Engineer: The target is the bacterial malonyl-CoA O-methyltransferase BioC: MESYRDFARVYDEFMDQTPYDEWLLNILNIFKEYKIDKDAQVLDLGCGTGKMARKLAREGYQVTAVDNSMDMLEIAASEEDDHILYVLQDMVSLELPQQVDAAVSICDCMNYILEEEDLKEAFRRVREFLKEDGVFVFDMNSHYKYKEILACNTFAEDREDASFIWDNFYDEEERINEYQLSLFIQNEQGTYNKYEELHLQKAYEQEEVVSFLYEAGFSSVRVLDAETMDEVKEDTQRLYYIAN
The starting binder is a nanobody: QVQLQESGGGLVQAGGSLRLSCAASGRTYHLFAMGWYRQAPGKEREFVATIYNIGTTNYADSVKGRFTISRDNAKNTVYLQMNSLKPEDTAVYYCAATTSRILVGPGGEETNYDYWGQGTQVTVSS

Here is the predicted structure of the unmutated complex.
């Protein structure tokens, strides 16, 4: 029996340290700046287990939440919410029933796109399904984070009923960060089931991402430090992109 | 258990209009999407239109611009306004509904519908 659903649920509980409330506030401020109405249609790309999608829905938005993992979507959809439509698709092949007023993608989802041409195609697809005056807000890890913060570090935690090992390796030549996750979950018998996952992410330079967004047909692009919502610095670890 | 009842079918001249209704009854608070399919004699049943809980709509290419789907959530009723009808639109129209909250693929045609109505005949004369 496939155990990915159990892994994804436990991963979400223990590993996801995203400050969703702060990010929601940032997104709402951007939507206000770009005149996105409070009942607008919003696309959530890479929605995972639906945490941000549900927060947006509670604000009154009508959310289309896209992920390429059926296991993630089954967890997300287990909570009934009349304001969310879940869609199983790869964002590189995005095709929606209708356009949306705004789009968001959070938690470095775009870094999982390893090929430049695929990232360009994802941006083109978002532009296509975003209304003419819509805004696209997303974050990415900076190259600095992969090179200086994540590279070669191992993160581990041993709890009473679960343990994890998160090992990182950054290939500077290919600009790919490989991290290996081992999750040990205690069963009712007192033994542990081991789950393994390999994640690959690509480090993109800010200038590349901005160029790709213009190529996709966006007319303006802003870049902010995600922690301060201000000017990007040399040691910025996460970037917000706001494309219109 | 959900029961679907179509109404509004009939005979109409080409270029005319009809409005179909589909009322859902029973345990309707779990319905995610409602829509319409049609089947002409000797042909496979084909997708017409769907409306989702968030108001998103999807249409088959053959009906875009002529048909409009809408939903009254308070009445658990979906409507299909059919304008500029053609003889090719002649079919039995079936209402469908699902509690599935995950759309697979680009739209409608890959969604498994849990509930189906008995159908209503639409005949468009030339």
């Amino acid at each position: 029996m496939e155990s990915y659903r159990d892994f994804a649920r436990v991963y979400d509980e223990f590993m996801d340290q995203t400050p969703y409330d702060e990010w929601l506030l940032n997104i709402l401020n951007i939507f206000k700046e770009y005149k996105i109405d409070k009942d607008a249609q919003v696309l959530d790309l890479g929605c995972g287990t639906g945490k941000m999608a549900r927060k947006l829905a509670r604000e009154g938005y009508q959310v289309t939440a896209v992920d390429n993992s059926m296991d993630m979507l089954e967890i997300a959809a287990s909570e009934e919410d009349d304001h969310i439509l879940y869609v199983l698709q790869d964002m590189v092949s995005l095709e929606l029933p209708q356009q949306v007023d705004a789009a968001v993608s959070i938690c470095d989802c775009m870094n999982y796109i390893l090929e430049e041409e695929d990232l360009k195609e994802a941006f083109r697809r978002v532009r296509e399904f975003l209304k003419e005056d819509g805004v696209f807000v997303f974050d990415m890890n900076s190259h600095y984070k992969y090179k200086e913060i994540l590279a070669c570090n191992t993160f581990a935690e041993d709890r009473e009923d679960a343990s994890f090992i998160w090992d990182n390796f950054y290939d500077e030549e290919e600009r790919i960060n490989e991290y290996q996750l081992s999750l040990f979950i205690q069963n009712e018998q007192g033994t542990y089931n081991k789950y393994e996952e390999l994640h690959l992410q690509k480090a993109y330079e800010q200038e590349e991402v901005v160029s790709f967004l213009y190529e996709a047909g966006f007319s303006s692009v802003r870049v902010l430090d995600a922690e301060t919502m201000d000017e990007v610095k040399e040691d910025t670890q996460r970037l917000y992109y706001i494309a219109n | 258990q959900v029961q679907l009842q179509e109404s509004g079918g009939g005979l109409v001249q080409a270029g005319g209009s009809l409005r179909l209704s589909c009322a859902a009854s029973g345990r309707t608070y779990h319905l995610f999407a409602m829509g319409w399919y049609r089947q002409a004699p000797g042909k496979e049943r084909e997708f017409v239109a769907t409306i989702y809980n968030i108001g998103t709509t999807n249409y088959a290419d053959s009906v875009k611009g002529r048909f409009t789907i809408s939903r009254d959530n308070a009445k658990n009723t979906v409507y299909l306004q059919m304008n500029s009808l053609k003889p090719e639109d002649t079919a039995v129209y079936y209402c469908a509904a699902t509690t599935s909250r995950i759309l697979v693929g680009p739209g409608g045609e890959e969604t498994n519908y849990d509930y189906w109505g008995q159908g209503t005949q639409v005949t468009v004369s030339s």
Where do they meet?

Analyst: Every structure and binding effect here is predicted; none is measured. Numbering is sequential along each chain, without an antibody scheme. Binder CDR3 pairs backbone to backbone with the target strand at Y86 and L88 and rests against the helix bearing M70 and A77. CDR2 covers target Q41, L85 and the loops around D82 and Q98.

Engineer: True or false: changing binder N to L at position 53 and T to F at position 57 loosens predicted binding.

Analyst: False; it is roughly equal. Binder L53 trades a hydrogen bond to target D82's backbone for packing, while binder F57 keeps its backbone bond to target Q98 and adds packing there. The start remains the incumbent, the design each mutant builds on.

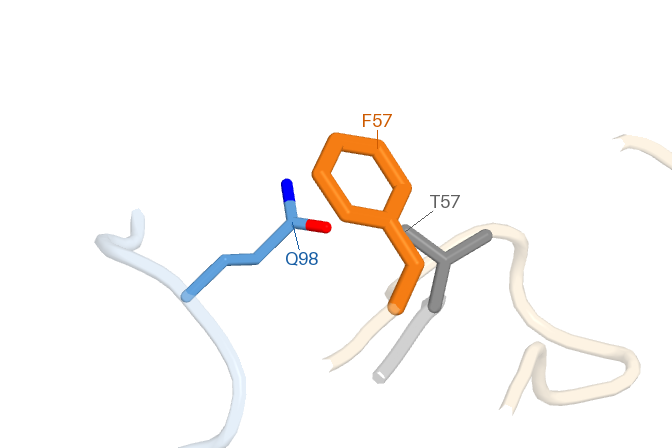
T to F at position 57 beside target Q98, with the old side chain gray, the new orange and the target blue. Each close-up shows one of several predicted models, with close polar atoms joined by dashes; only those that persist from model to model count as bonds in the text.

Engineer: Does N to L at position 58 impair binding?

Analyst: No, predicted binding is intact. Either side chain rests on target P97, so the amide seems dispensable. The incumbent stays.

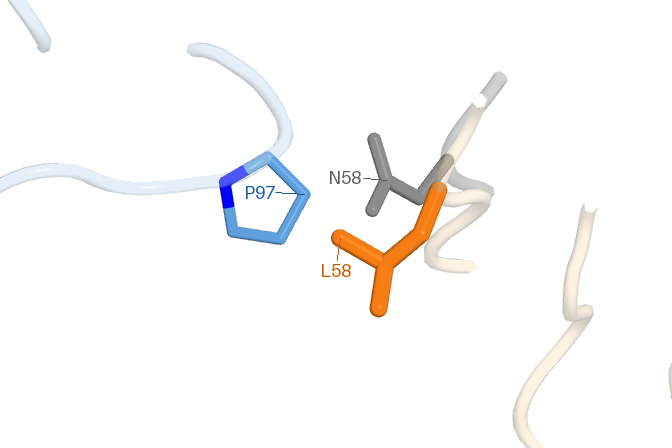
N to L at position 58 beside target P97.

Engineer: Would H to K at position 30, R to F at 101 and G to N at 105 leave binding unaffected?

Analyst: No, predicted binding drops sharply. In the incumbent, binder R101 lies against target A77, E80 and D81, and binder G105's backbone bonds to target Q89. The mutant cannot be placed reliably, so the cause is unresolved.

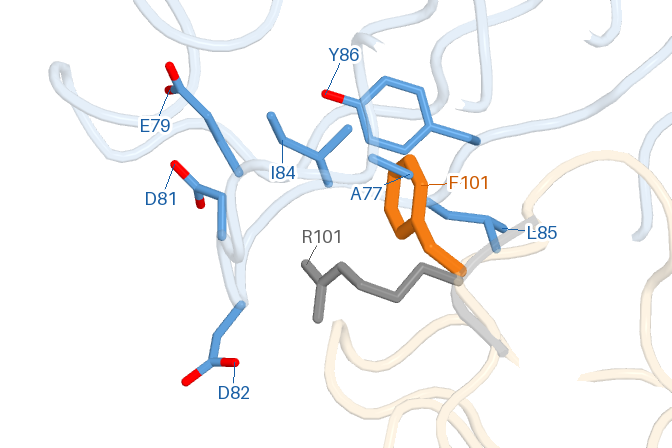
R to F at position 101, overlaid on the earlier pose near target A77, D81 and Y86.

Engineer: True or false: P to L at position 106 weakens predicted binding.

Analyst: False; it tightens, making this the incumbent. Proline touches only target E95, whereas leucine also reaches V87, L96 and P97, probably burying more of that nonpolar patch.

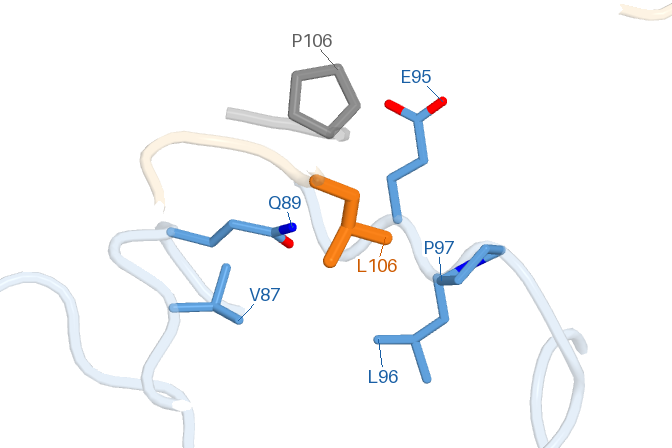
P to L at position 106 among target V87, E95, L96 and P97.

Engineer: Does I to K at position 102 impair binding?

Analyst: Yes, severely, in the prediction. Isoleucine nestles against target M70, L73, E74 and A77. The lysine mutant has no dependable pose; a charge plausibly suits this largely hydrophobic helix face poorly.

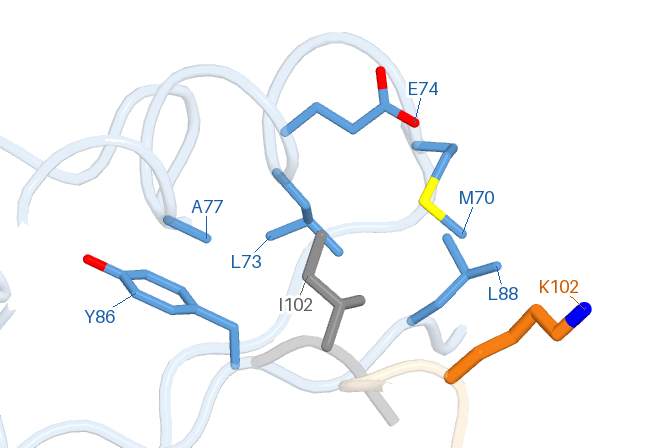
I to K at position 102, overlaid on the earlier pose near target M70, L73, E74 and A77.

Engineer: Would F to P at position 32 with I to T at 54 leave binding unchanged?

Analyst: No, predicted binding rises, and both carry forward. Binder P32 only grazes the target, as phenylalanine does. Binder T54 keeps the backbone bond to target Q41 but shifts from H83, I84 and L85 to Q62, which may suit a small polar neighbor. Binder H30 gains a hydrogen bond to target D82. Neither mutation can be credited alone.

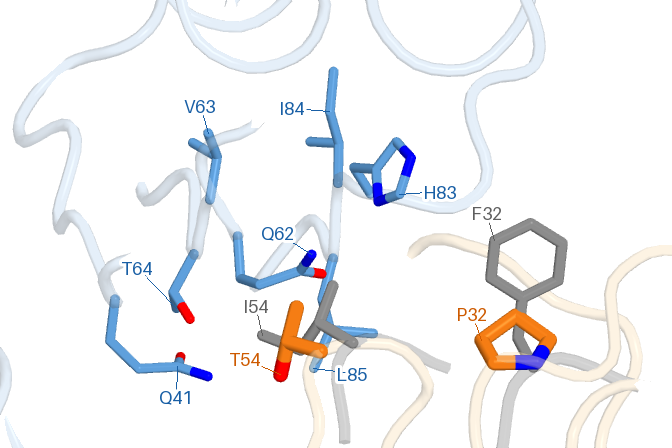
I to T at position 54 and F to P at 32, with target Q41, Q62 and L85.

Engineer: True or false: P to V at position 32, T to P at 56 and L to Q at 106 weaken binding.

Analyst: True, predicted binding is far weaker. Binder P56 loses the hydrogen bond to target Q41. Binder Q106 bonds to target E95 but gives up L85, V87 and P97, and that lost nonpolar packing may contribute.

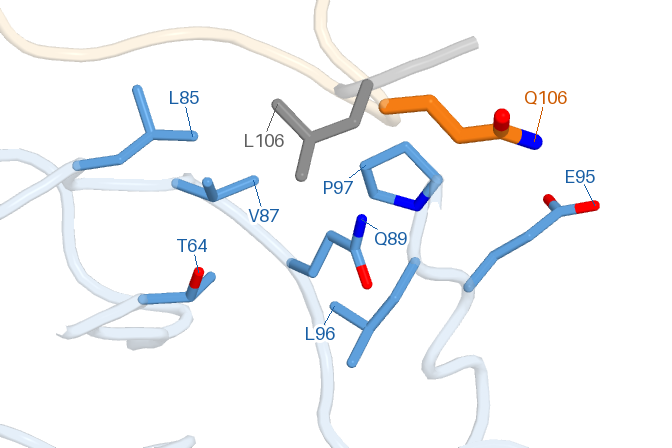
L to Q at position 106 near target L85, V87, E95 and P97.

Engineer: Do Y to D at position 52, N to H at 53 and G to L at 55 impair binding?

Analyst: Yes, the predicted loss is large. Binder H53 keeps the bonds to the target backbone, and binder L55 finds no steady partner. Binder D52 puts a charge against target L85, possibly a penalty, while binder T54 loses its bond to target Q41.

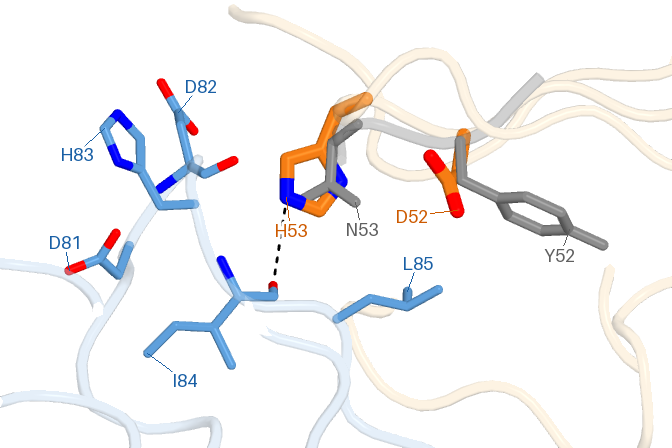
N to H at position 53 and Y to D at 52, with target D82, I84 and L85.

Engineer: Would H to R at position 30, Y to T at 52 and N to R at 53 leave binding unaffected?

Analyst: No, modelled binding falls steeply. The replaced residues engage target E80, D82, I84 and L85, but without a trustworthy mutant pose, contacts cannot explain the fall.

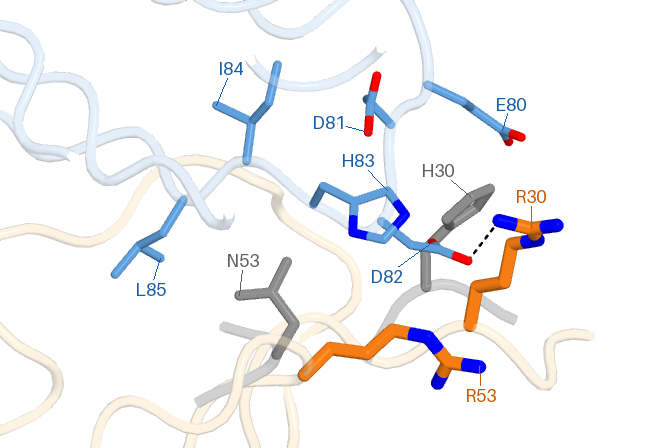
N to R at position 53 and H to R at 30, with target E80, D82 and I84.

Engineer: True or false: H to R at position 30, N to R at 53 and T to G at 54 loosen binding.

Analyst: True, by a wide predicted margin. Both arginines form salt bridges to the target's acidic loop, yet binder positions 53, 54, 56 and 57 lose their hydrogen bonds to target backbone or Q41. Charge pairing apparently cannot replace that network.

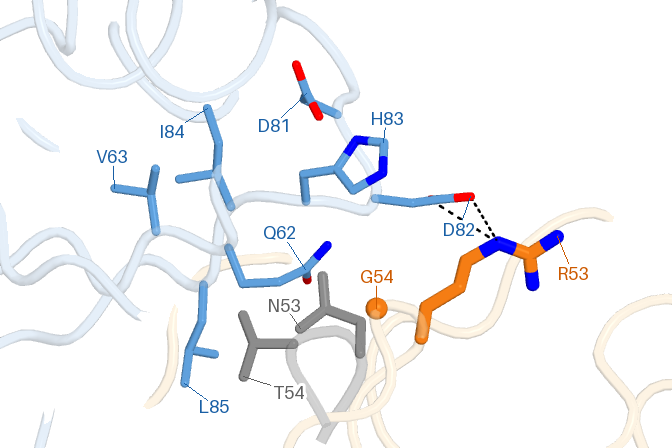
N to R at position 53 and T to G at 54, with target Q62, D82 and I84.

Engineer: Do H to Y at position 30 and T to R at 56 impair binding?

Analyst: Yes, computed binding suffers greatly. Binder R56 still bonds to target Q41, but binder Y30 lacks histidine's hydrogen bonds to target E80 and D82. Binder N53 and T57 lose theirs too, suggesting the bulkier residues displace CDR2.

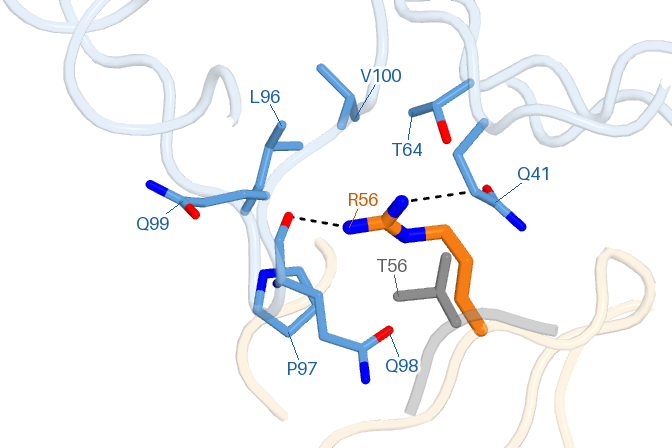
T to R at position 56 near target Q41 and Q98.

Engineer: Would Y to S at position 29, R to K at 101 and V to T at 104 leave binding unchanged?

Analyst: No, predicted binding rises, and this becomes the incumbent. Binder R101 touches only target A77 in the preceding design; lysine adds packing and a salt bridge with target E80. Binder positions 29 and 104 make little contact, so that bridge is a plausible cause, though not isolated.

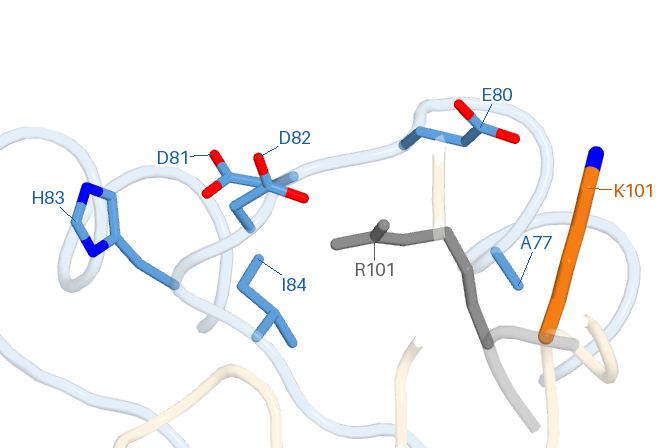
R to K at position 101 near target A77 and E80.

Engineer: True or false: T to G at position 54 alone weakens binding.

Analyst: True, predicted binding is much weaker. Glycine surrenders packing against target Q62, I84 and L85 and the bond to Q41. Binder N53 also loses its hydrogen bonds, perhaps because the loop becomes more flexible.

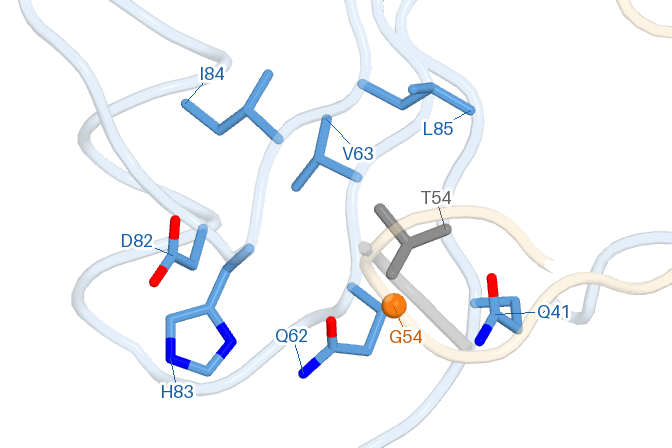
T to G at position 54 near target Q41, Q62, I84 and L85.

Engineer: Do T to L at position 54, K to R at 101 and T to V at 104 impair binding?

Analyst: Yes, heavily, in the prediction. Binder R101 retains the salt bridge and L54 touches more of the target, but binder T56 and T57 lose their bonds to target Q41 and Q98. Leucine may crowd the loop, though the mutations are not separated.

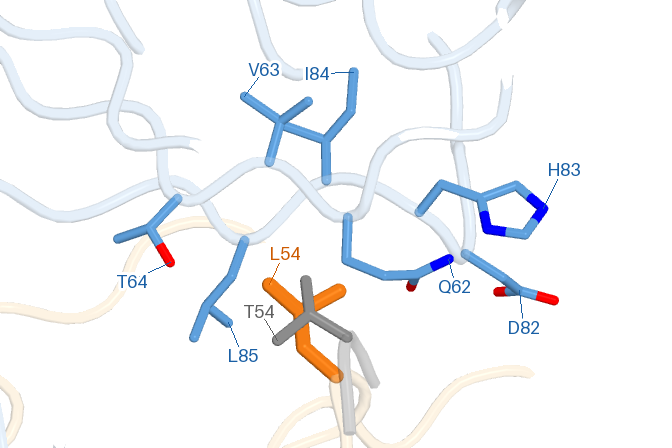
T to L at position 54 near target Q62, V63, H83 and L85.

Engineer: Would T to Q at position 56 leave binding unaffected?

Analyst: Yes, predicted binding is essentially unchanged. Glutamine exchanges the hydrogen bond to target Q41 for one to T64, which may compensate. The incumbent stays.

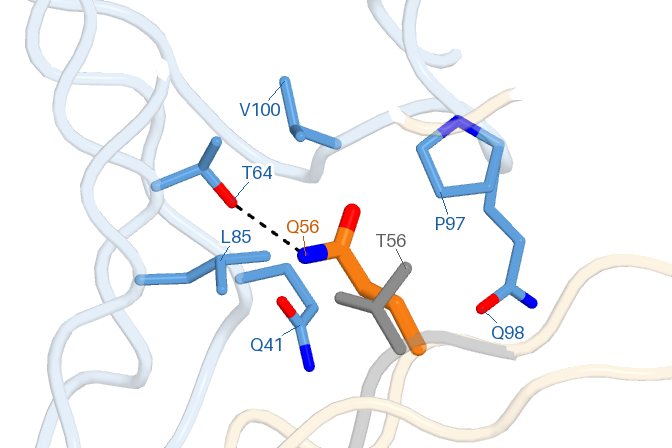
T to Q at position 56 near target Q41, T64 and P97.

Engineer: True or false: T to G at position 54 with K to R at 101 loosens binding.

Analyst: True, the predicted drop is large. Arginine keeps the bridge to target E80, but binder position 54 loses its packing and binder N53 its hydrogen bonds, as with glycine alone.

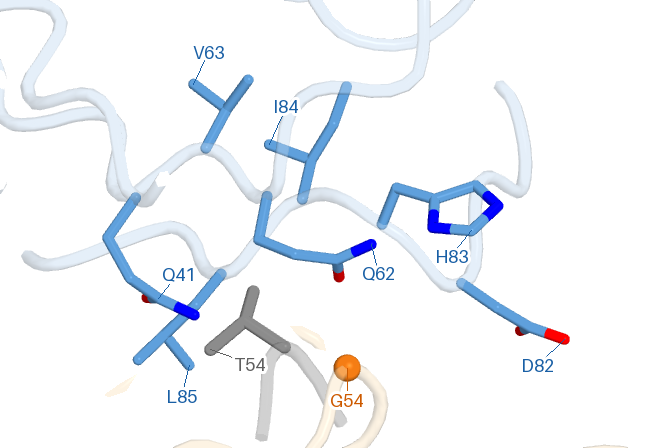
T to G at position 54 beside target Q62, D82 and I84.

Engineer: Does N to W at position 53 impair binding?

Analyst: Yes, predicted binding is far poorer. Tryptophan spreads over target H83, I84 and L85 and keeps the bond to I84's backbone, but loses the one to D82. Binder H30 and K101 stop packing against target E80, so its bulk probably disturbs the fit.

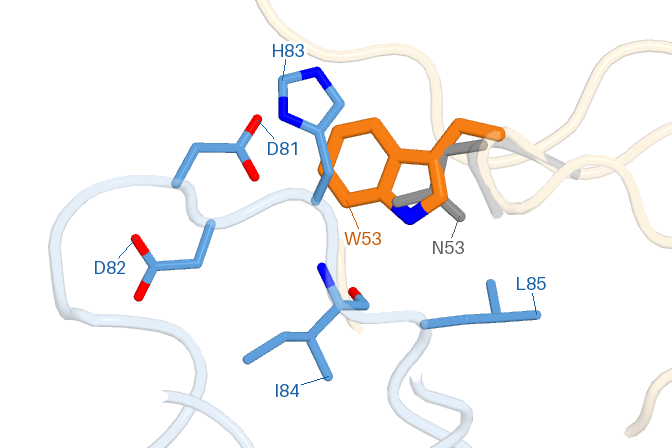
N to W at position 53 near target D82, H83, I84 and L85.

Engineer: Which design ranks best overall?

Analyst: The incumbent, with S29, P32, T54, K101, T104 and L106, is predicted to bind far better than the start, in a confidently modelled pose: QVQLQESGGGLVQAGGSLRLSCAASGRTSHLPAMGWYRQAPGKEREFVATIYNTGTTNYADSVKGRFTISRDNAKNTVYLQMNSLKPEDTAVYYCAATTSKILTGLGGEETNYDYWGQGTQVTVSS

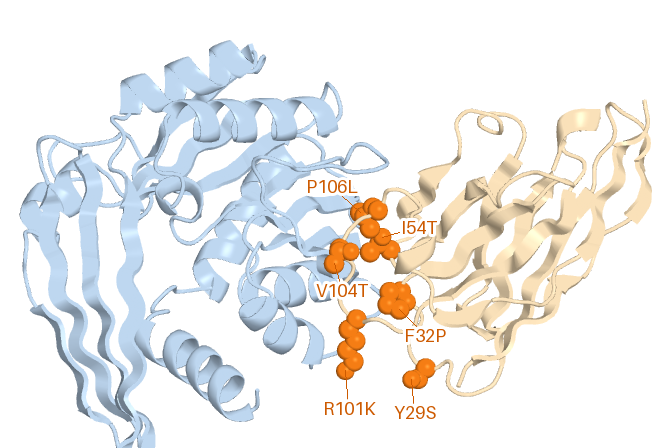
The final complex, with the target pale blue, the binder pale orange and side chains differing from the start as orange spheres.

Engineer: What does this target want from a binder?

Analyst: The predictions favor hydrophobic CDR3 side chains: binder I102 against the target helix, and binder L106 on target L85, V87 and P97. Between them, binder L103 pairs with the target strand, while a positive charge at binder position 101 appears to suit target E80. In CDR2 they favor compact, polar N53 and T54, with binder Y52 covering target L85 and binder H30 nearby bonding to target D82. Binder positions 56 and 58 tolerate glutamine and leucine respectively.

They disfavor lysine at binder position 102, glycine at 54 and tryptophan at 53. Extra packing or salt bridges generally look like poor trades when CDR2 loses several hydrogen bonds.